The starting design is an antibody Fv set against a mostly helical face of a bacterial protein annotated as nucleotidyltransferase substrate binding protein-like. All the structures and effects on binding described here are computed predictions, not laboratory measurements.

Target: MPERDEANLLALLDAARRIRRYVSEVSSADEFGSNELVFDATLMNLVVVGEMVSRLTPELRTQHPEIDWQRVKDMRNLIAHDYLGIDAEEVWQICQSDVPLLEAQLEAILRQVQAHKQ

Starting Fv: VH: QVQLPESGPRLVKPSETLSLTCSVSGESISNSDFAWTWIRQHPGKGLEWIGNIYSKGRTDYSPSLKTRLTISIDTSKNQFYLRLNSATAADTAVYYCARLPVKLFPHTVVFLGMDVWGQGTTVTVSS VL: DIVMTQSPLSLPVTPGEPASISCRSSQSSKFLFKSIPVDWYLQKPGQSPQLLIYLTSFRDSGVPDRFSGSGSGTYFTLKISRVEAEDVGVYYCMQAKNNVFTFGQGTKVEIK

Modelled complex:
């Protein structure tokens, strides 16, 4: 259980860091929406984020209710089912605010999980 | 061990400039993992944030103080500074400096809590 | 501007018993992962403030595990599972929005 959470947290962090790197290639929501490679790569990693949060244990998720785990999972489902209808401006805002905060939260969670192994 | 002693005049006359120094030891003020913060506490009152300065010199200022406020940094002395112009009796307080770990992103900053505080210095603004 | 409202403002406690302090923000995040993080600080009598909790729920290094933070949206709680005499002081919540930091008015915790 703790080992599975650690592996999934590392995968989540990798996806968040990839999103940060990809969006750094553009400087506005309009540029983001018109750059097909950056847009598609970012959406794919948002899907990875949504998939990996569902693999975290309920115990870990219950300890951190400040993260809306269901909404993160719902985002993955929306992208998977309505890819062509995705609002580029909305995704841009998620990447500029929510993803950085989530990255910091996941790093803090990972440190807690790693400290318990010691 | 990181330490943040505050120093400066303890008595300031009305209309003069309140000036304080925070001397940082045990940590380089040029380390981009940290911002540096001024906070004050009026007699018998709670904490009031004044402003932040980042290692490269960017600042965040309290809107209520912004027009009178300057925070600056000197990496060669490992110090950062508070200047508050046109002091009044309402500026009488204990002044603290603090270390603020941050994660910097292109369009946002995530703040990780003011984890080291100075001992505080009392400044009285009086005739 | 954020207003951070703490409750109660004064909290007499008996050592060994639990204690709870709440903090309500006048504003919330409008984004997917939602709540704006809250820090908790303790100022013991005659001392500088010290960080207890950052990012709503994470204890700073060296903070005993009897302290826990939680919350989302606009409502946040600091809990002490078993109060000790050394826990007396004034507790402050704090939230940053648009790089503007706002403290709550403080909760004074003291022994009955």
């Amino acid at each position: 259980m703790p080992e599975r959470d650690e592996a999934n947290l590392l995968a989540l962090l990798d996806a968040a860091r990839r999103i940060r790197r990809y969006v750094s290639e553009v400087s506005s929501a309009d540029e983001f929406g018109s750059n097909e490679l950056v847009f598609d790569a970012t959406l794919m990693n948002l899907v990875v984020v949504g998939e990996m949060v569902s693999r975290l244990t309920p115990e870990l998720r219950t300890q951190h209710p400040e993260i809306d785990w269901q909404r993160v999972k719902d985002m993955r489902n929306l992208i998977a089912h309505d890819y062509l209808g995705i609002d580029a401006e909305e995704v841009w805002q998620i990447c500029q605010s929510d993803v950085p905060l989530l990255e910091a939260q996941l790093e803090a969670i990972l440190r807690q999980v790693q400290a318990h192994k010691q | 061990q990181v330490q943040l002693p505050e120093s400066g005049p303890r008595l300031v006359k009305p209309s003069e400039t309140l000036s304080l120094t925070c001397s940082v030891s045990g940590e380089s003020i040029s380390n981009s993992d940290f911002a540096w913060t001024w906070i004050r506490q009026h007699p018998g009152k709670g904490l009031e944030w004044i402003g932040n300065i980042y290692s490269k010199g960017r600042t965040d200022y309290s809107p209520s103080l912004k027009t009178r406020l300057t925070i600056s940094i000197d990496t060669s002395k490992n110090q950062f500074y508070l200047r508050l112009n046109s002091a009044t009796a309402a500026d009488t307080a204990v002044y603290y400096c603090a270390r603020l770990p941050v994660k910097l992103f292109p369009h946002t900053v995530v703040f990780l809590g003011m984890d080291v505080w100075g001992q505080g210095t009392t400044v009285t603004v009086s005739s | 501007d954020i207003v951070m409202t703490q409750s109660p403002l004064s909290l007499p406690v008996t050592p060994g018993e639990p204690a709870s302090i709440s903090c309500r923000s006048s504003q919330s995040s409008k984004f997917l992962f939602k709540s704006i993080p809250v820090d908790w600080y303790l100022q013991k009598p005659g001392q500088s403030p010290q960080l207890l909790i950052y990012l709503t729920s994470f204890r700073d290094s060296g903070v005993p595990d009897r302290f826990s933070g939680s919350g989302s949206g606009t409502y946040f709680t600091l809990k002490i599972s078993r109060v000790e005499a050394e826990d007396v002081g004034v507790y402050y919540c704090m939230q940053a929005k648009n790089n503007v930091f706002t403290f709550g008015q403080g909760t004074k915790v003291e022994i009955k």

Numbering is sequential along each chain. H: and L: mark the heavy and light chains, and target residues have no prefix. CDR-H3 lies over Gln96 to Glu107, CDR-L1 reaches toward Met75, Ile94 and Asp98, and CDR-L2 meets the His64 to Glu66 loop and the helix around Ala108.

## Round 1: L:Leu55Asp

L:Leu55 in CDR-L2 only grazes Glu66, Leu101, Ala104 and Gln105. Aspartate is expected to hurt badly, and no reliable binding arrangement emerges. A negative charge probably fares poorly between nonpolar side chains and acidic Glu66.

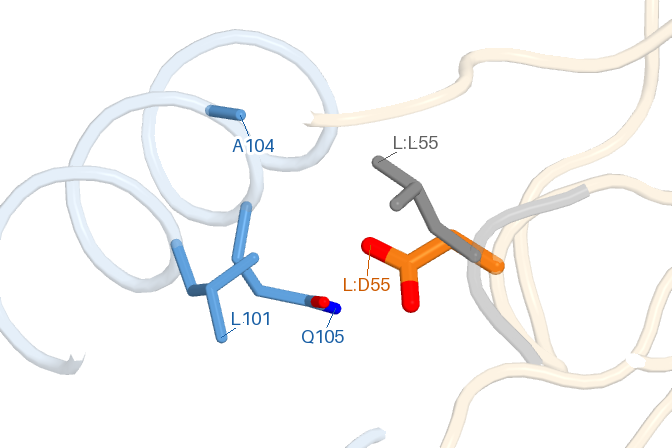
L:Leu55Asp, with the old side chain gray, the new one orange, and target residues Leu101, Ala104 and Gln105 blue. In every panel, a dashed line is a polar contact in that particular model; the text goes by what most predictions agree on, which may be fewer bonds.

## Round 2: H:Val110Tyr

Tyrosine replaces a CDR-H3 valine resting on Pro100, Leu101 and Ala104. The change is expected to hurt severely. The Fv can no longer be placed with confidence, perhaps because the ring is too large to fit against the helix.

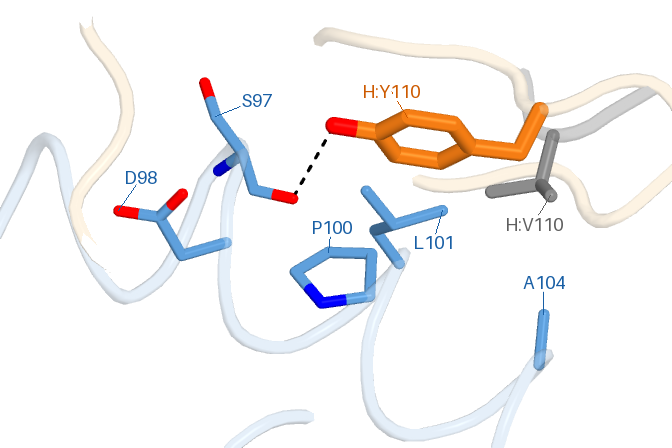
H:Val110Tyr beside Pro100, Leu101 and Ala104.

## Round 3: L:Leu32Phe

L:Leu32 in CDR-L1 touches Arg71, Met75 and Ile94 and has a backbone hydrogen bond with Asp98. Phenylalanine is expected to help, and it enters the baseline.

It keeps Met75, Ile94 and the hydrogen bond, trades Arg71 for packing against Val72, Asp98 and Leu102, and pairs its backbone with that of Asp68. The larger ring likely fills this mostly hydrophobic patch better.

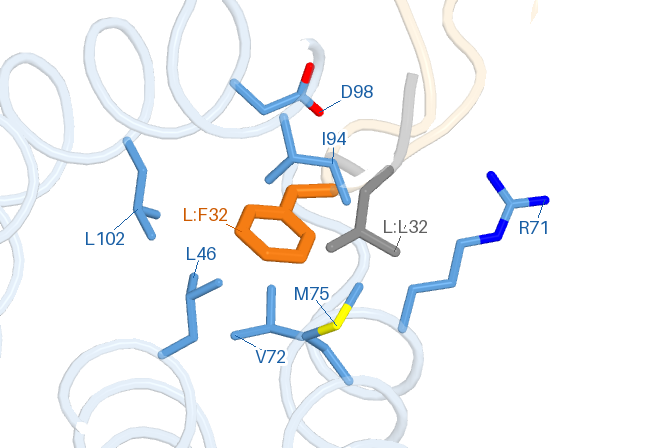
L:Leu32Phe among Arg71, Val72, Met75, Ile94, Asp98 and Leu102.

## Round 4: H:Val110Trp

H:Val110, still on Pro100, Leu101 and Ala104, becomes tryptophan. This is expected to hurt, so valine stays. The indole hydrogen-bonds to the Ser97 backbone but loses Ala104, and H:Lys103 no longer packs against Glu107. As with tyrosine, bulk seems to be the problem.

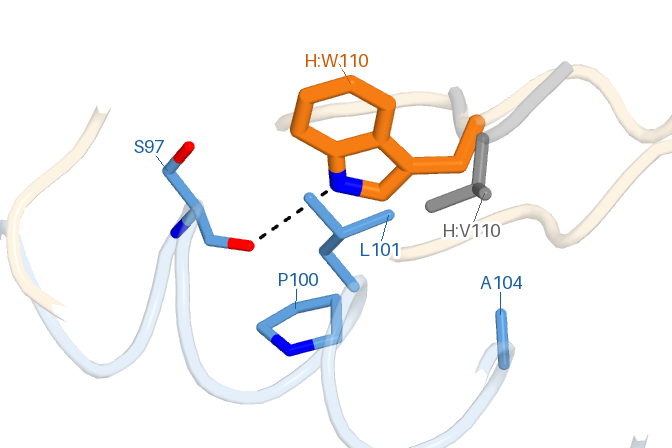
H:Val110Trp with Ser97, Pro100, Leu101 and Ala104.

## Round 5: L:Pro37Glu

L:Pro37 in CDR-L1 leans on Leu101. Glutamate here is expected to hurt greatly, leaving no dependable model of the complex. It may both loosen the loop and press a charge against the leucine.

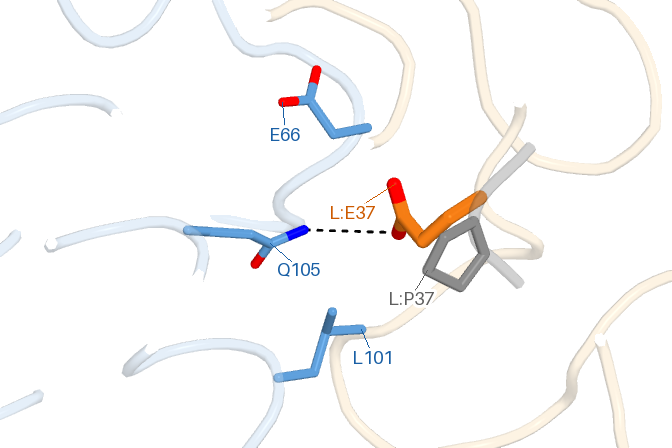
L:Pro37Glu near Glu66, Leu101 and Gln105.

## Round 6: L:Phe33Asn

In the baseline, L:Phe33 contacts Ile67, Asp98, Leu101, Leu102 and Gln105. Asparagine is expected to make little difference and is not adopted. It retains only the Leu101 packing but hydrogen-bonds to Gln105, while L:Tyr54 bonds to Arg111. These polar gains may offset the lost ring.

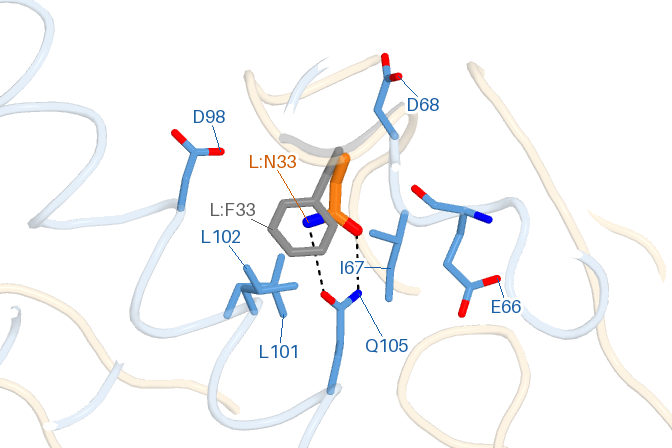
L:Phe33Asn with Ile67, Asp98, Leu101, Leu102 and Gln105.

## Round 7: L:Thr56Ala

L:Thr56 in CDR-L2 just brushes Glu66. Trimming it to alanine is expected to hurt. Alanine actually packs against Glu66, but L:Phe31 loses Glu90 and Asp98, so the cost may be indirect.

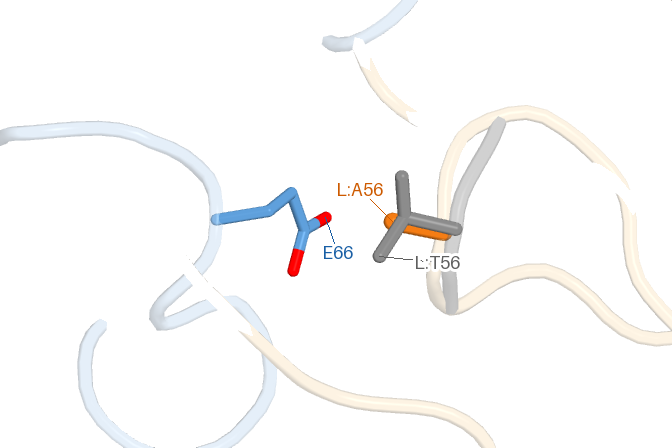
L:Thr56Ala next to Glu66.

## Round 8: L:Phe33Leu

Leucine replaces the ring that spans Ile67, Asp98, Leu101, Leu102 and Gln105. The swap is expected to hurt. Only Asp98 and Leu101 remain in contact, which suggests that leucine gives up packing without asparagine's compensating hydrogen bond.

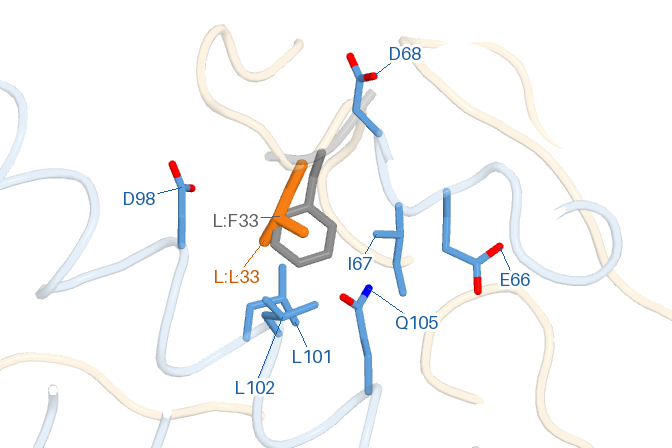
L:Phe33Leu with Ile67, Asp98, Leu101, Leu102 and Gln105.

## Round 9: L:Ser35Tyr

L:Ser35 in CDR-L1 scarcely reaches Glu66. With tyrosine, predicted binding is about the same, and the baseline stands. The ring lies against Glu66 and a few contacts shift elsewhere. There appears to be spare room here, but little to gain by filling it.

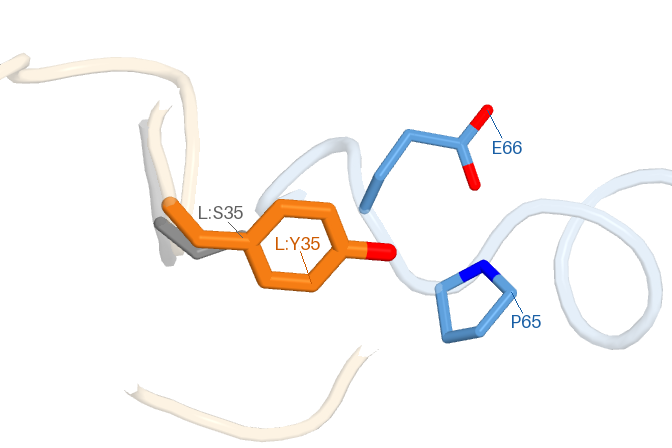
L:Ser35Tyr beside Pro65 and Glu66.

## Round 10: L:Thr56Asp

Aspartate takes the place of the threonine skimming Glu66. It is expected to neither help nor hurt, so threonine remains. Aspartate touches Glu66 despite their like charges. Given the alanine result, this position may prefer a polar side chain, though the contacts do not show why.

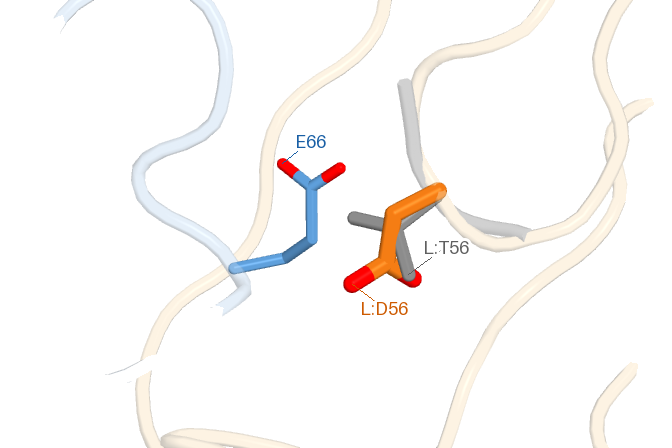
L:Thr56Asp next to Glu66.

## Round 11: L:Phe58Ile

L:Phe58 in CDR-L2 covers His64, Gln105, Ala108, Ile109 and Gln112. Isoleucine is expected to help and joins L:Phe32 in the baseline.

Its own contacts shrink to Ala108 and Gln112, but L:Tyr54 now reaches Ala108 and L:Leu55 gains a backbone hydrogen bond with Gln105. A more compact hydrophobic side chain may let the loop settle against the helix.

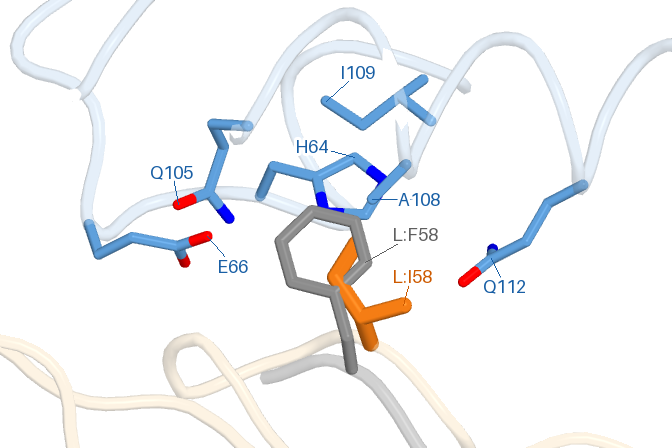
L:Phe58Ile among His64, Gln105, Ala108, Ile109 and Gln112.

## Round 12: L:Ser57Asn

L:Ser57 hydrogen-bonds to His64 and Glu66 in the target's loop. No real change is expected from asparagine, and serine stays. Both bonds survive, which probably makes the two small polar residues interchangeable.

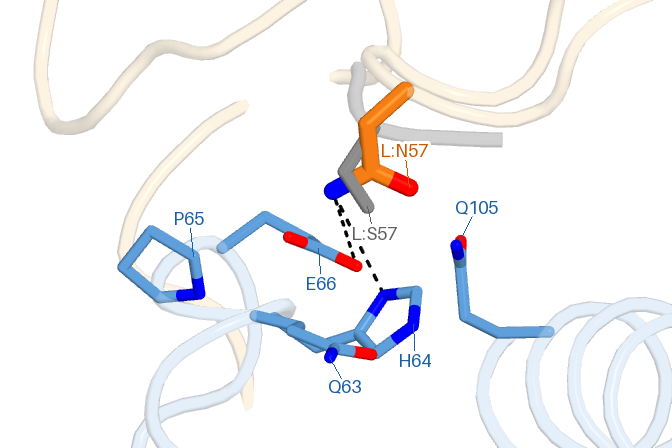
L:Ser57Asn with His64, Glu66 and Gln105.

## Round 13: L:Ser35Ala

L:Ser35, still at the edge of Glu66, becomes alanine. The expected effect is neutral, and the change is not kept. Alanine makes the same glancing contact, so the hydroxyl seems to contribute little.

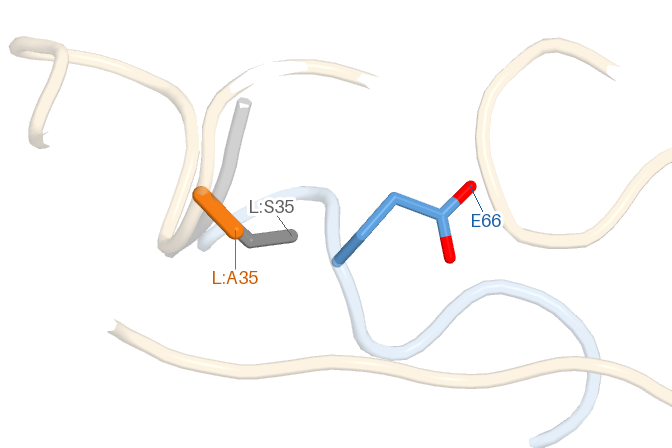
L:Ser35Ala near Glu66.

## Round 14: L:Ser57His

Histidine replaces the serine bonded to His64 and Glu66. It is expected to hurt a great deal, even though it keeps both bonds and adds one to Gln105. The L:Tyr54 and L:Leu55 contacts gained in round 11 disappear, suggesting that the ring displaces its neighbors.

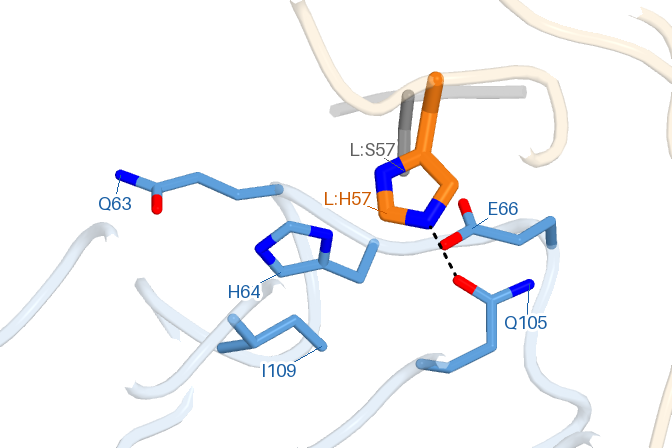
L:Ser57His with His64, Glu66, Gln105 and Ile109.

## Round 15: L:Ile58Thr

L:Ile58 sits on Ala108 and Gln112. Threonine, also branched but smaller and polar, is expected to hurt. It holds only Ala108, probably offering too little nonpolar surface for this helix.

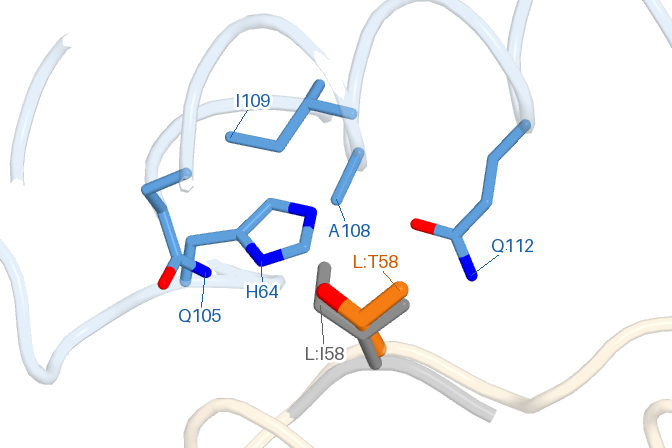
L:Ile58Thr near Ala108, Ile109 and Gln112.

## Round 16: L:Lys34Gly

L:Lys34 in CDR-L1 lies against Asp68 and pairs its backbone with that of Glu66. Glycine is expected to help substantially, giving a new baseline.

Glycine itself hardly contacts either residue, but its neighbors rearrange. L:Phe33 forms a backbone hydrogen bond with Asp68 and moves onto the patch around Val72, Met75 and Ile94, while L:Phe31 exchanges Ile94 for Ser97 and Leu101. Glycine's backbone freedom likely allows a loop shape that seats these rings better.

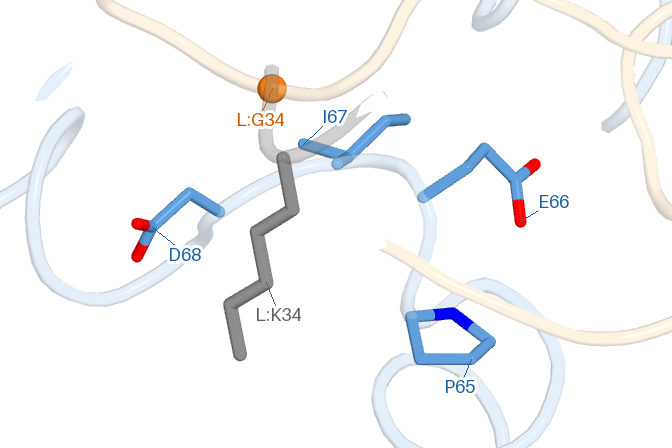
L:Lys34Gly beside Pro65, Glu66, Ile67 and Asp68.

## Round 17: L:Phe33Ser

L:Phe33 now packs against Arg71, Val72, Met75, Ile94 and Asp98, with backbone hydrogen bonds to Asp68 and Asp98. Serine is expected to hurt sharply. It loses both bonds and makes only faint contacts. L:Phe32 picks up Val72, Asp98 and Leu102, but apparently cannot cover for the missing ring.

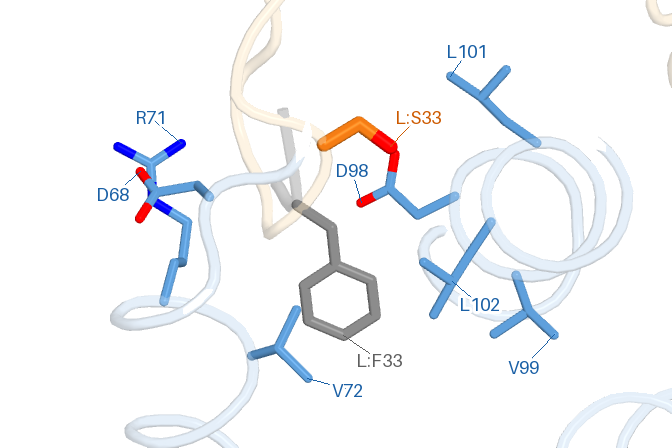
L:Phe33Ser with Asp68, Arg71, Val72, Asp98 and Leu101.

## The resulting design

The best design carries L:Leu32Phe, L:Lys34Gly and L:Phe58Ile. It is predicted to bind far better than the start, with a confidently modelled interface.

Final Fv: VH: QVQLPESGPRLVKPSETLSLTCSVSGESISNSDFAWTWIRQHPGKGLEWIGNIYSKGRTDYSPSLKTRLTISIDTSKNQFYLRLNSATAADTAVYYCARLPVKLFPHTVVFLGMDVWGQGTTVTVSS VL: DIVMTQSPLSLPVTPGEPASISCRSSQSSKFFFGSIPVDWYLQKPGQSPQLLIYLTSIRDSGVPDRFSGSGSGTYFTLKISRVEAEDVGVYYCMQAKNNVFTFGQGTKVEIK

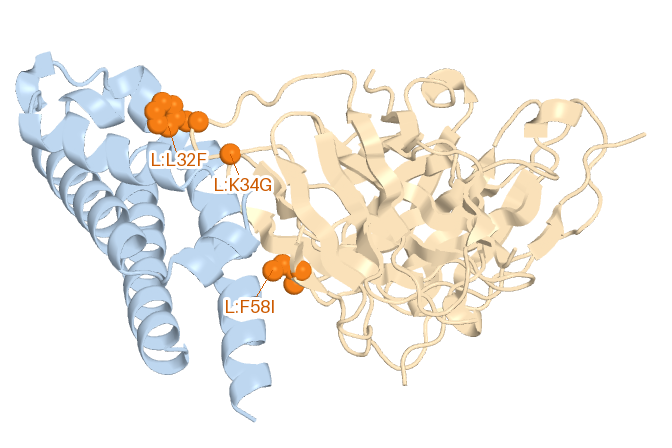
The whole complex, with the target pale blue, the binder pale orange, and side chains that differ from the start as orange spheres.

In CDR-L1, the predictions favor aromatic rings at L:32 and L:33 against the Met75 and Ile94 patch, followed by glycine at L:34. L:35 tolerates both small and large side chains, at least before that glycine is introduced. In CDR-L2, they favor a polar residue at L:56, a small hydrogen-bonding one at L:57 for His64 and Glu66, and a medium-sized hydrophobic one at L:58 for Ala108 and Gln112.

In CDR-H3, compact valine suits H:110. That loop also supplies the H:Lys103 salt bridge to Glu107, the H:His107 hydrogen bond to Gln96, and H:Phe105 and H:Thr108 on Pro100, though no round varies these.

The predictions argue against acidic residues at L:37 and L:55 near Leu101, bulky rings at H:110 and L:57, and cutting L:Phe33 down to serine once it occupies the hydrophobic patch.